# A minibinder interface with a Thermonema ferredoxin subunit

The target is the nitrite reductase/ring-hydroxylating ferredoxin subunit from Thermonema: MDSKLQWIALPIEKSQLNEQLPPGKLCRIRINNFFLCLAHTTQGNVYAIEDSCPHRGAPLHQGRLNDYEEIICPLHDYRFDLRTGRAAQHYFGCSDALVFPLRWQAGQLYVGLPEKLLDK

The starting design is a minibinder of 67 residues: MEKIKLDEKIIKILKKFGLTDAYQKENNVIIRDDKKSKLSPSEIDELFKEVKKEAGKKAKVVYIEFN

Structure prediction before any mutation:
Amino acid sequence: MDSKLQWIALPIEKSQLNEQLPPGKLCRIRINNFFLCLAHTTQGNVYAIEDSCPHRGAPLHQGRLNDYEEIICPLHDYRFDLRTGRAAQHYFGCSDALVFPLRWQAGQLYVGLPEKLLDK
Amino acid sequence: MEKIKLDEKIIKILKKFGLTDAYQKENNVIIRDDKKSKLSPSEIDELFKEVKKEAGKKAKVVYIEFN
Repeated sequence: MDSKLQWIALPIEKSQLNEQLPPGKLCRIRINNFFLCLAHTTQGNVYAIEDSCPHRGAPLHQGRLNDYEEIICPLHDYRFDLRTGRAAQHYFGCSDALVFPLRWQAGQLYVGLPEKLLDK
Repeated sequence: MEKIKLDEKIIKILKKFGLTDAYQKENNVIIRDDKKSKLSPSEIDELFKEVKKEAGKKAKVVYIEFN
């Protein structure tokens, strides 16, 4: 099983983070055929989570953030921990969400994605 | 920031879709859309196909839409 990460530069610079993605805001990033949600929490942390809600595929970037480092799905208000992807409750028919590591390199944001996600 | 000048054919494709904020980094084409774009999902799919054809099979196309 290949778990090797490819690190992909995102068009977000550290010096411009608050202008590009203010705290409390979400955006969507498409990388080839993969969709990623980037979240900047009210606590000042940035997270990367799959954009397709695990239950029914609703776009998480259209949802909300609370003050507890959770993203809230816009369709069913399911909550997911942005640090781990763990669902906040035992939701019927819903898995945990996939989260991905972020790194700052030379003032630019990078996301680590498994190679299999980028082969499509 | 280590940005590389875009190929002229890629610039022409981007202009066809009304996009001007883009660059290449590490063989990838990075496109920023500031919400003024009115591209449909199918138009974005076509954009990706055209850019990837010119940039090569190994290149990744990264598209961010700020909300």

The site centres on a target strand running from C27 to I31, followed by N32, and on the neighbouring target segment from I8 to E13. The binder's third strand pairs with the backbone of target R28, R30 and N32. Its second helix meets target R30, while its first two strands reach target A9, P11 and Q108.

All structures and binding changes here are a model's predictions, not measurements. Each mutant is made from, and compared with, the best design so far. Residues belong to the binder unless marked as the target's.

## The third strand and its neighbours

Benchmarked against the starting design, the mutant with I44→F, V62→L and N67→A ranks lower for predicted binding. On the third strand, V62 rests against target I31, and the longer leucine also reaches target I8 and L10. Positions 44 and 67 remain marginal, while Y23 loses its hydrogen bond to target Q108. The wider hydrophobic contact brings no net benefit in this combination.

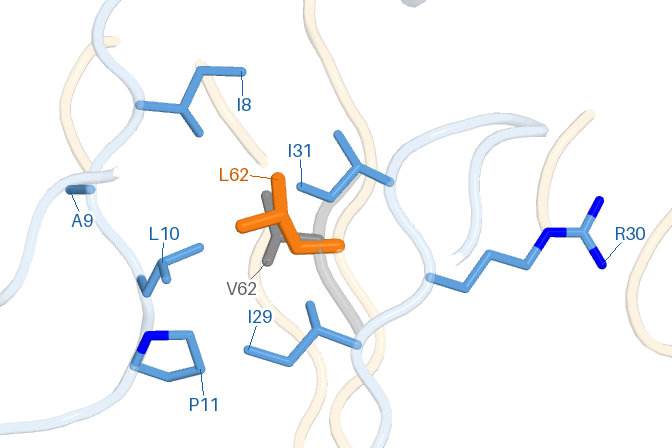
V62→L beside target I8, L10 and I31, with the old side chain gray, the new one orange and target residues blue. These views use one predicted model apiece and draw its polar contacts as dashes; some don't hold up in repeat predictions, and the text doesn't count them.

Together, F48→I, K60→H, Y63→A and I64→F are expected to weaken binding greatly. Position 48, on the second helix, loses contact with target R30, and the salt bridge from D45 to that arginine disappears. H60 gives up target Q6 and I8, though it gains a hydrogen bond to target N32. Positions 63 and 64 keep their partners, so the losses around the arginine are one plausible cause.

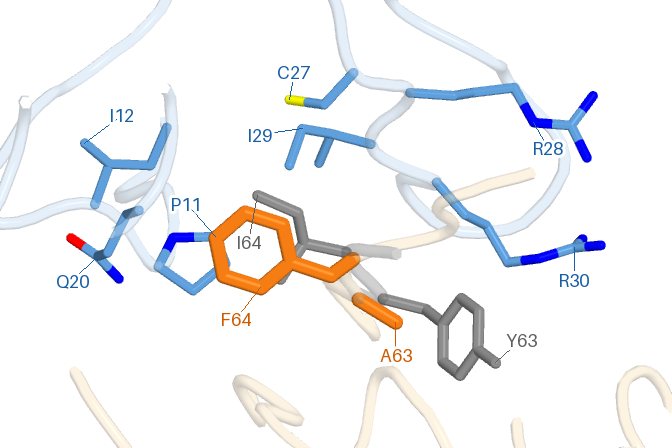
I64→F and Y63→A near target P11, I12, I29 and R30.

With Y23→F, I64→A and E65→Q included, the binder is predicted to outbind the starting design. On the first strand, removing the tyrosine hydroxyl trades a hydrogen bond to target Q108 for packing against target P11. A64 retains target P11 and I29 but leaves target I12 and C27, and Q65 loses both the salt bridge and the backbone bond to target R28. A nonpolar ring against proline may help, but these changes, mostly losses, do not readily explain the gain. All three swaps are carried forward.

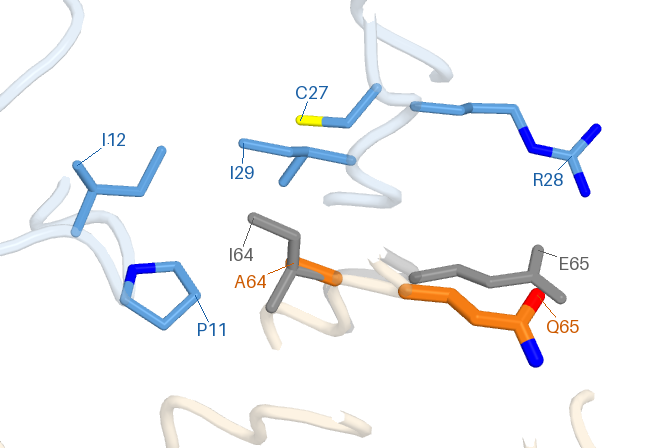
I64→A and E65→Q with target P11, I12, C27, R28 and I29.

What F23→W, F48→Y and A64→G do to modelled binding is weaken it. Both new aromatic residues keep their predecessors' partners, whereas glycine only grazes target P11 and I29, where the alanine methyl group sits. K25 also leaves target A9. Glycine may supply too little packing and too much flexibility for a paired strand.

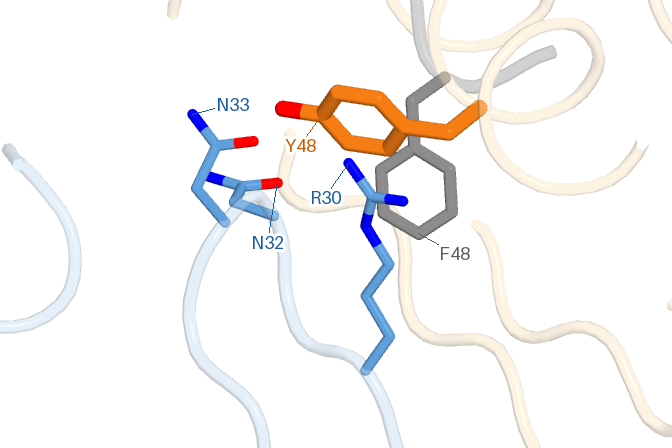
F48→Y beside target R30, N32 and N33.

Against the best design so far, the K25→R, I44→K and A64→P mutant ranks far lower for predicted binding. Position 25 exchanges packing on target A9 for a hydrogen bond to target Q108, and position 44 loses its light touch on target R30. Proline preserves the alanine's contacts, but I30 and R32 lose their packing on target A9 and P11, respectively. Proline's constrained backbone may suit the strand poorly, and the lysine may be repelled by the target arginine.

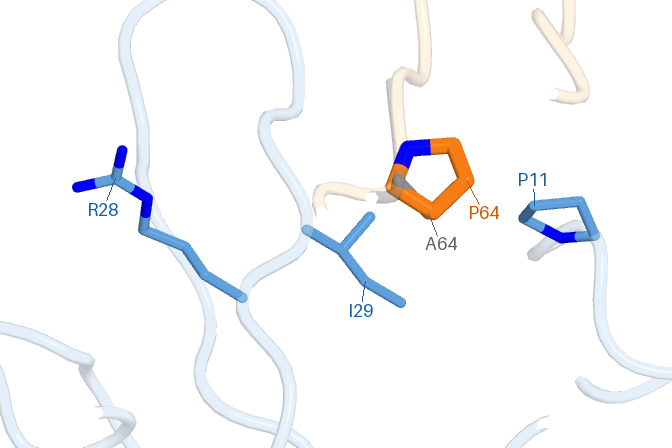
A64→P near target P11, R28 and I29.

The swaps K35→G, S40→T, A55→Q and V61→I are expected to improve binding. The first three positions make no lasting target contact before or after, and I61 keeps the valine's backbone hydrogen bonds to target N32. New contacts appear elsewhere: K3 forms a salt bridge with target E13, F23 meets target Q108, and the A59 backbone bonds to target N32. The benefit therefore seems indirect, perhaps a change in how the binder sits. All four swaps are retained.

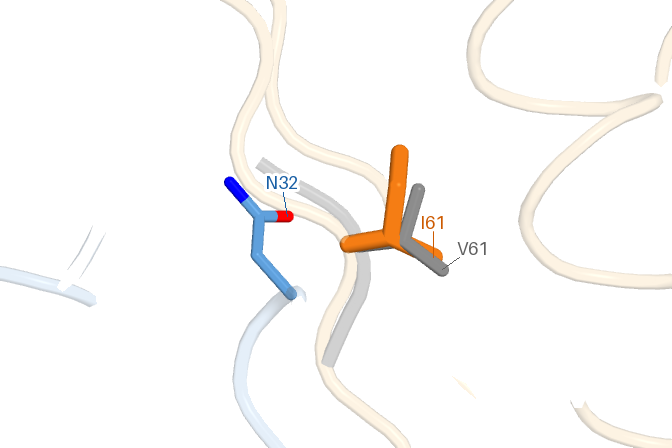
V61→I next to target N32.

## The nonpolar patch and its rim

Carrying F23→S, I30→K, F48→D and V62→K, the binder is predicted to fall far short of the best design so far. The model cannot place it reliably, so its contacts are unknown. The original side chains collectively cover target A9, L10, P11, R30, I31, N32 and Q108. Polar and charged replacements probably sacrifice that packing and are costly to remove from water.

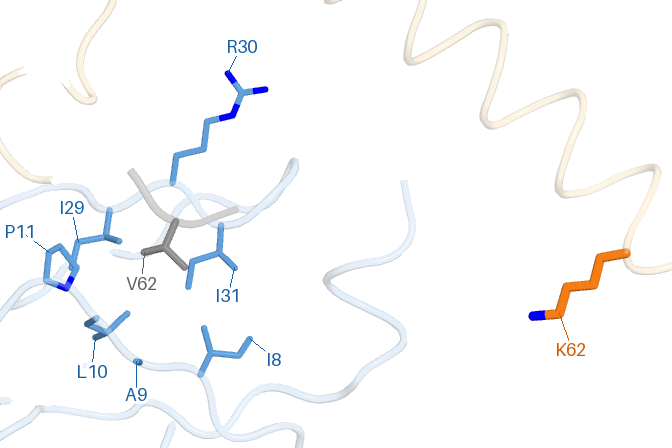
V62→K near target L10 and I31, with the mutant laid onto the earlier design's pose.

The computed effect of F48→Y, I61→F and V62→I is weaker binding. Y48 additionally reaches target N33, F61 adds packing on target R30, and position 62 shifts from target L10 to target I8 while keeping target I31. Meanwhile, F23 leaves target Q108 and A59 loses its bond to target N32. The extra bulk may disturb the fit along the paired strands.

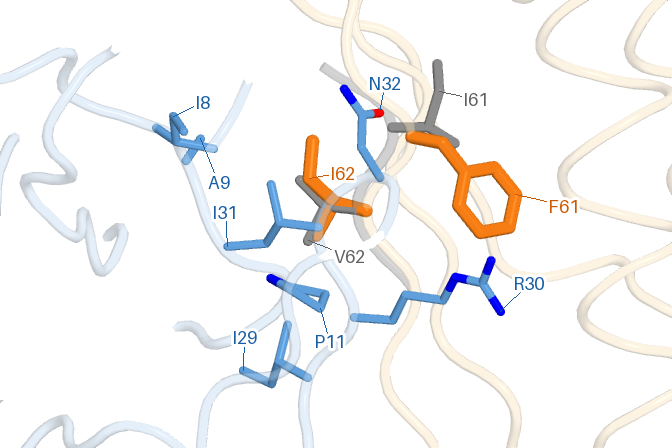
V62→I and I61→F among target I8, R30, I31 and N32.

Compared with the best design so far, the F23→L, K52→E, Y63→R and F66→M mutant ranks far lower for predicted binding. L23 loses target Q108, and E52 no longer brushes target N32. In the terminal loop, methionine keeps target Q20 but not the phenylalanine's contacts with target P11 and I12. R63 preserves the backbone bond to target R30, although placing like charges together may add to the cost of lost packing.

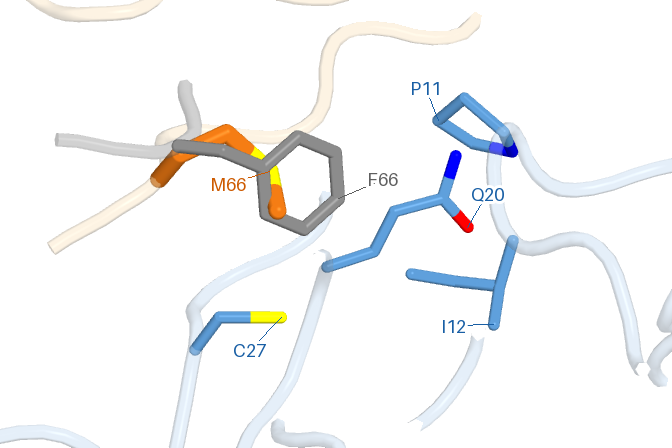
F66→M with target P11, I12, Q20 and C27.

In combination, I30→L, Y63→L and F66→L are expected to strengthen binding. On the second strand, L30 adds target L10 to the existing contacts with target A9 and P11. L63 maintains the backbone pairing, and L66 keeps target Q20 while trading target P11 and I12 for target C27. R32 also gains a salt bridge to target E13, and F23 settles against target P11. Leucine's shape may let this face fit more closely, though no single swap can take the credit. All three are carried forward.

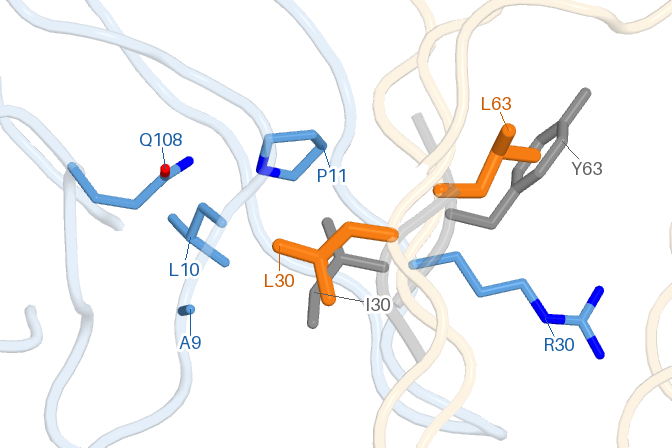
I30→L and Y63→L with target A9, L10, P11 and R30.

With F23→R, V62→I, A64→D and Q65→M in place, the binder is predicted to underperform the best design so far by a wide margin. No dependable arrangement of the complex emerges. Before the swaps, F23 and A64 both touch target P11, V62 lies against target L10 and I31, and Q65 has regained its backbone bond to target R28. Introducing charges beside the nonpolar proline is a likely liability.

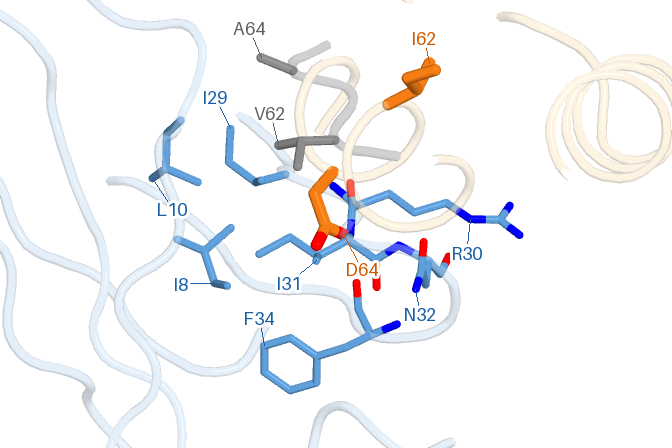
V62→I and A64→D near target L10, I29 and I31, superimposed on the earlier design's pose.

## Contacts around target E13 and R30

What I31→V, R32→E and K52→Q do to predicted binding is reduce it. Binder positions 31 and 52 are peripheral, but R32 bonds to the backbone of target P11, lies against target P11 and Q20, and pairs with target E13. Glutamate offers only a hydrogen bond to target Q20. Reversing the charge beside an acidic target residue is the most plausible explanation.

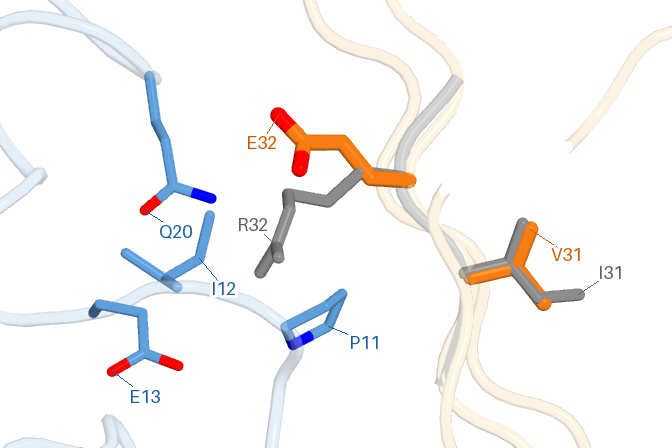
R32→E and I31→V beside target P11, I12, E13 and Q20.

Benchmarked against the best design so far, the K3→Y, F48→V, I61→L and L66→F mutant ranks much lower for modelled binding. Tyrosine cannot maintain the salt bridge from loop residue K3 to target E13, and the small valine no longer reaches target R30. L61 keeps its backbone bonds and F66 adds target I12, but that added contact apparently fails to offset the losses.

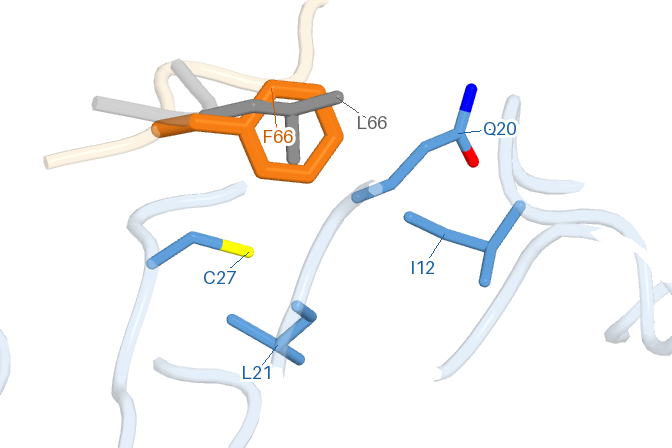
L66→F among target I12, Q20, L21 and C27.

The swaps L30→K, D45→E, K60→S and L66→V are expected to weaken binding sharply. The modelled complex is too uncertain to assign new contacts. Lysine puts a charge where L30 covers target A9, L10 and P11, and serine is probably too short to replace K60 against target I8, I31, N32 and L118. The milder swaps alter the reach of the side chains facing target R30, Q20 and C27.

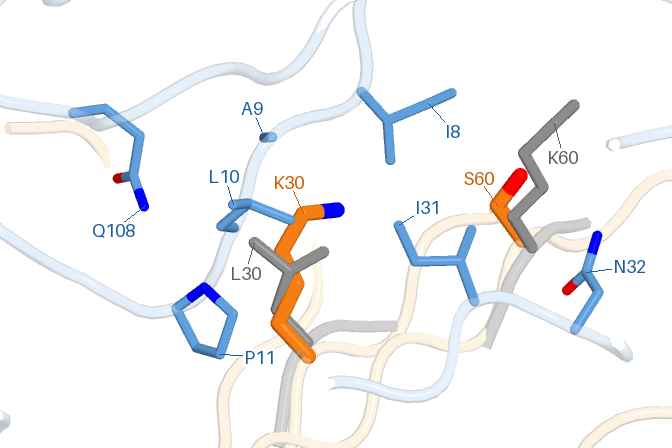
K60→S and L30→K with target I8, A9, L10, P11, I31 and N32.

When it includes K25→F, D45→W and I61→Y, the binder is predicted to trail far behind the best design so far. Its placement on the target is again unresolved. Tryptophan removes the charge that pairs D45 with target R30, while the other rings replace residues that meet target A9 and N32. Lost charge pairing and crowding could both contribute.

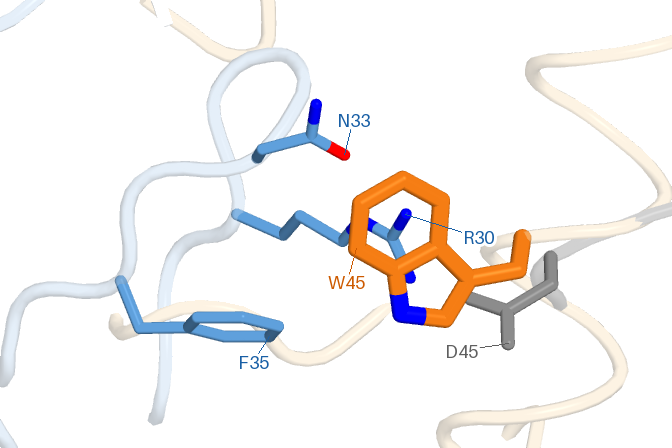
D45→W near target R30, N33 and F35, overlaid on the earlier design's pose.

## The aromatic positions on the first strand and second helix

The predicted effect of F23→H, F48→L and L63→F is much weaker binding. Histidine only skims target P11 and Q108, against which F23 packs, and L48 keeps target N32 but loses target R30. F63 adds packing against that arginine, which suggests that a ring supplied from the strand does not make up for the two phenylalanines removed.

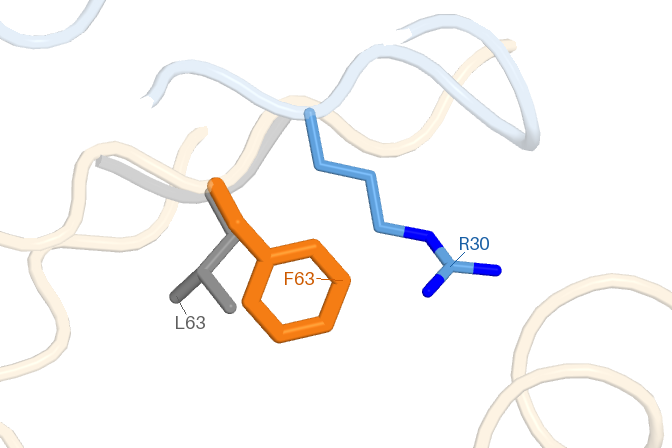
L63→F beside target R30.

Set against the best design so far, the F23→L, F48→Q, I61→Y and L66→H mutant ranks far lower for computed binding. It has no trustworthy pose from which to read contacts. The swaps remove the rings facing target P11 and R30, enlarge the residue paired with target N32, and put a polar group by target C27. Poorer nonpolar packing is a reasonable, though tentative, explanation.

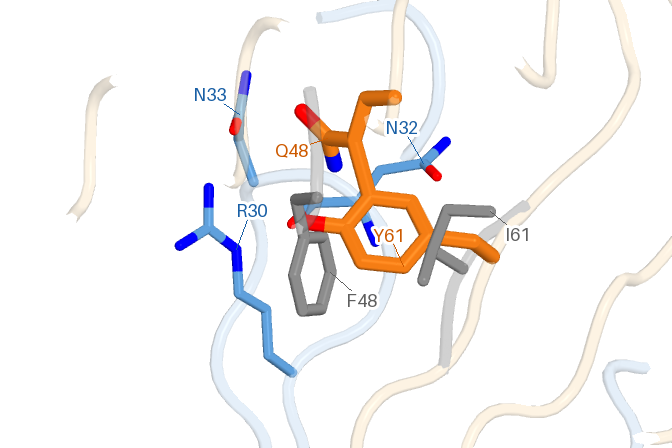
I61→Y and F48→Q near target R30, N32 and N33, placed in the earlier design's pose.

Together, F23→M, L30→I and F48→L are expected to weaken binding greatly. Methionine makes only glancing contact with target L10 and Q108, and L48 here keeps target R30 but loses target N32. I30 retains the leucine's partners, yet neither K3 nor R32 still pairs with target E13. In both mutants containing it, L48 seems too small to span the target residues that phenylalanine covers.

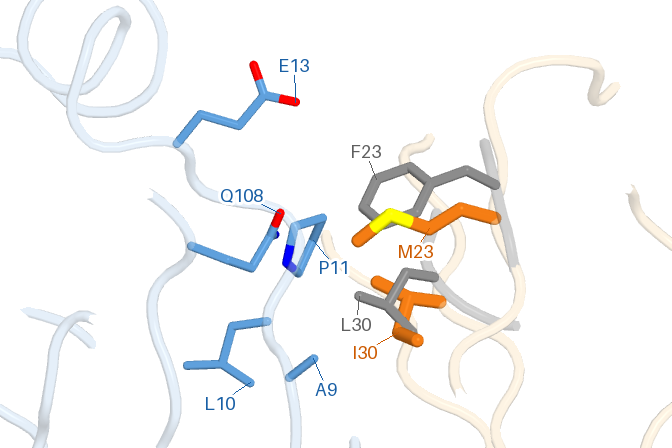
L30→I and F23→M with target A9, L10, P11, E13 and Q108.

## The interface as a whole

The best design overall combines Y23→F, I64→A and E65→Q with K35→G, S40→T, A55→Q and V61→I, and then I30→L, Y63→L and F66→L. Its interface is modelled with confidence, and its predicted binding is far better than that of the starting design.

Its sequence is: MEKIKLDEKIIKILKKFGLTDAFQKENNVLIRDDGKSKLTPSEIDELFKEVKKEQGKKAKIVLAQLN

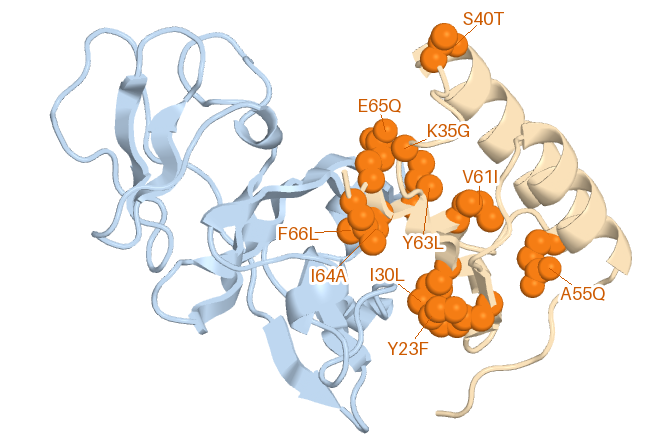
The final complex, with the target pale blue, the binder pale orange and side chains that differ from the start as orange spheres.

The predictions favor a binder whose third strand pairs, through positions 61, 63 and 65, with the backbone of target N32, R30 and R28. Compact nonpolar side chains suit the positions between: valine at 62 against target L10 and I31, and alanine at 64 against target P11. Around them, the favored design places phenylalanine at 23 and leucine at 30 over target P11, a long lysine at 60 along target I8 and I31, and leucine at 66 by target Q20 and C27. Target R30 is best served by an acidic D45 together with F48, whose ring also spans target N32, while target E13 is matched by the basic K3 and R32.

Because the swaps come in groups, each of these preferences is an inference. The predictions disfavor charges on the nonpolar patch, glycine or proline at 64, larger residues at 62, replacement of F23 or F48, and loss of the charge pairs with target E13 and R30. They also caution against adding bulk merely to touch more of the target, since a contact gained in one place often comes with another lost elsewhere.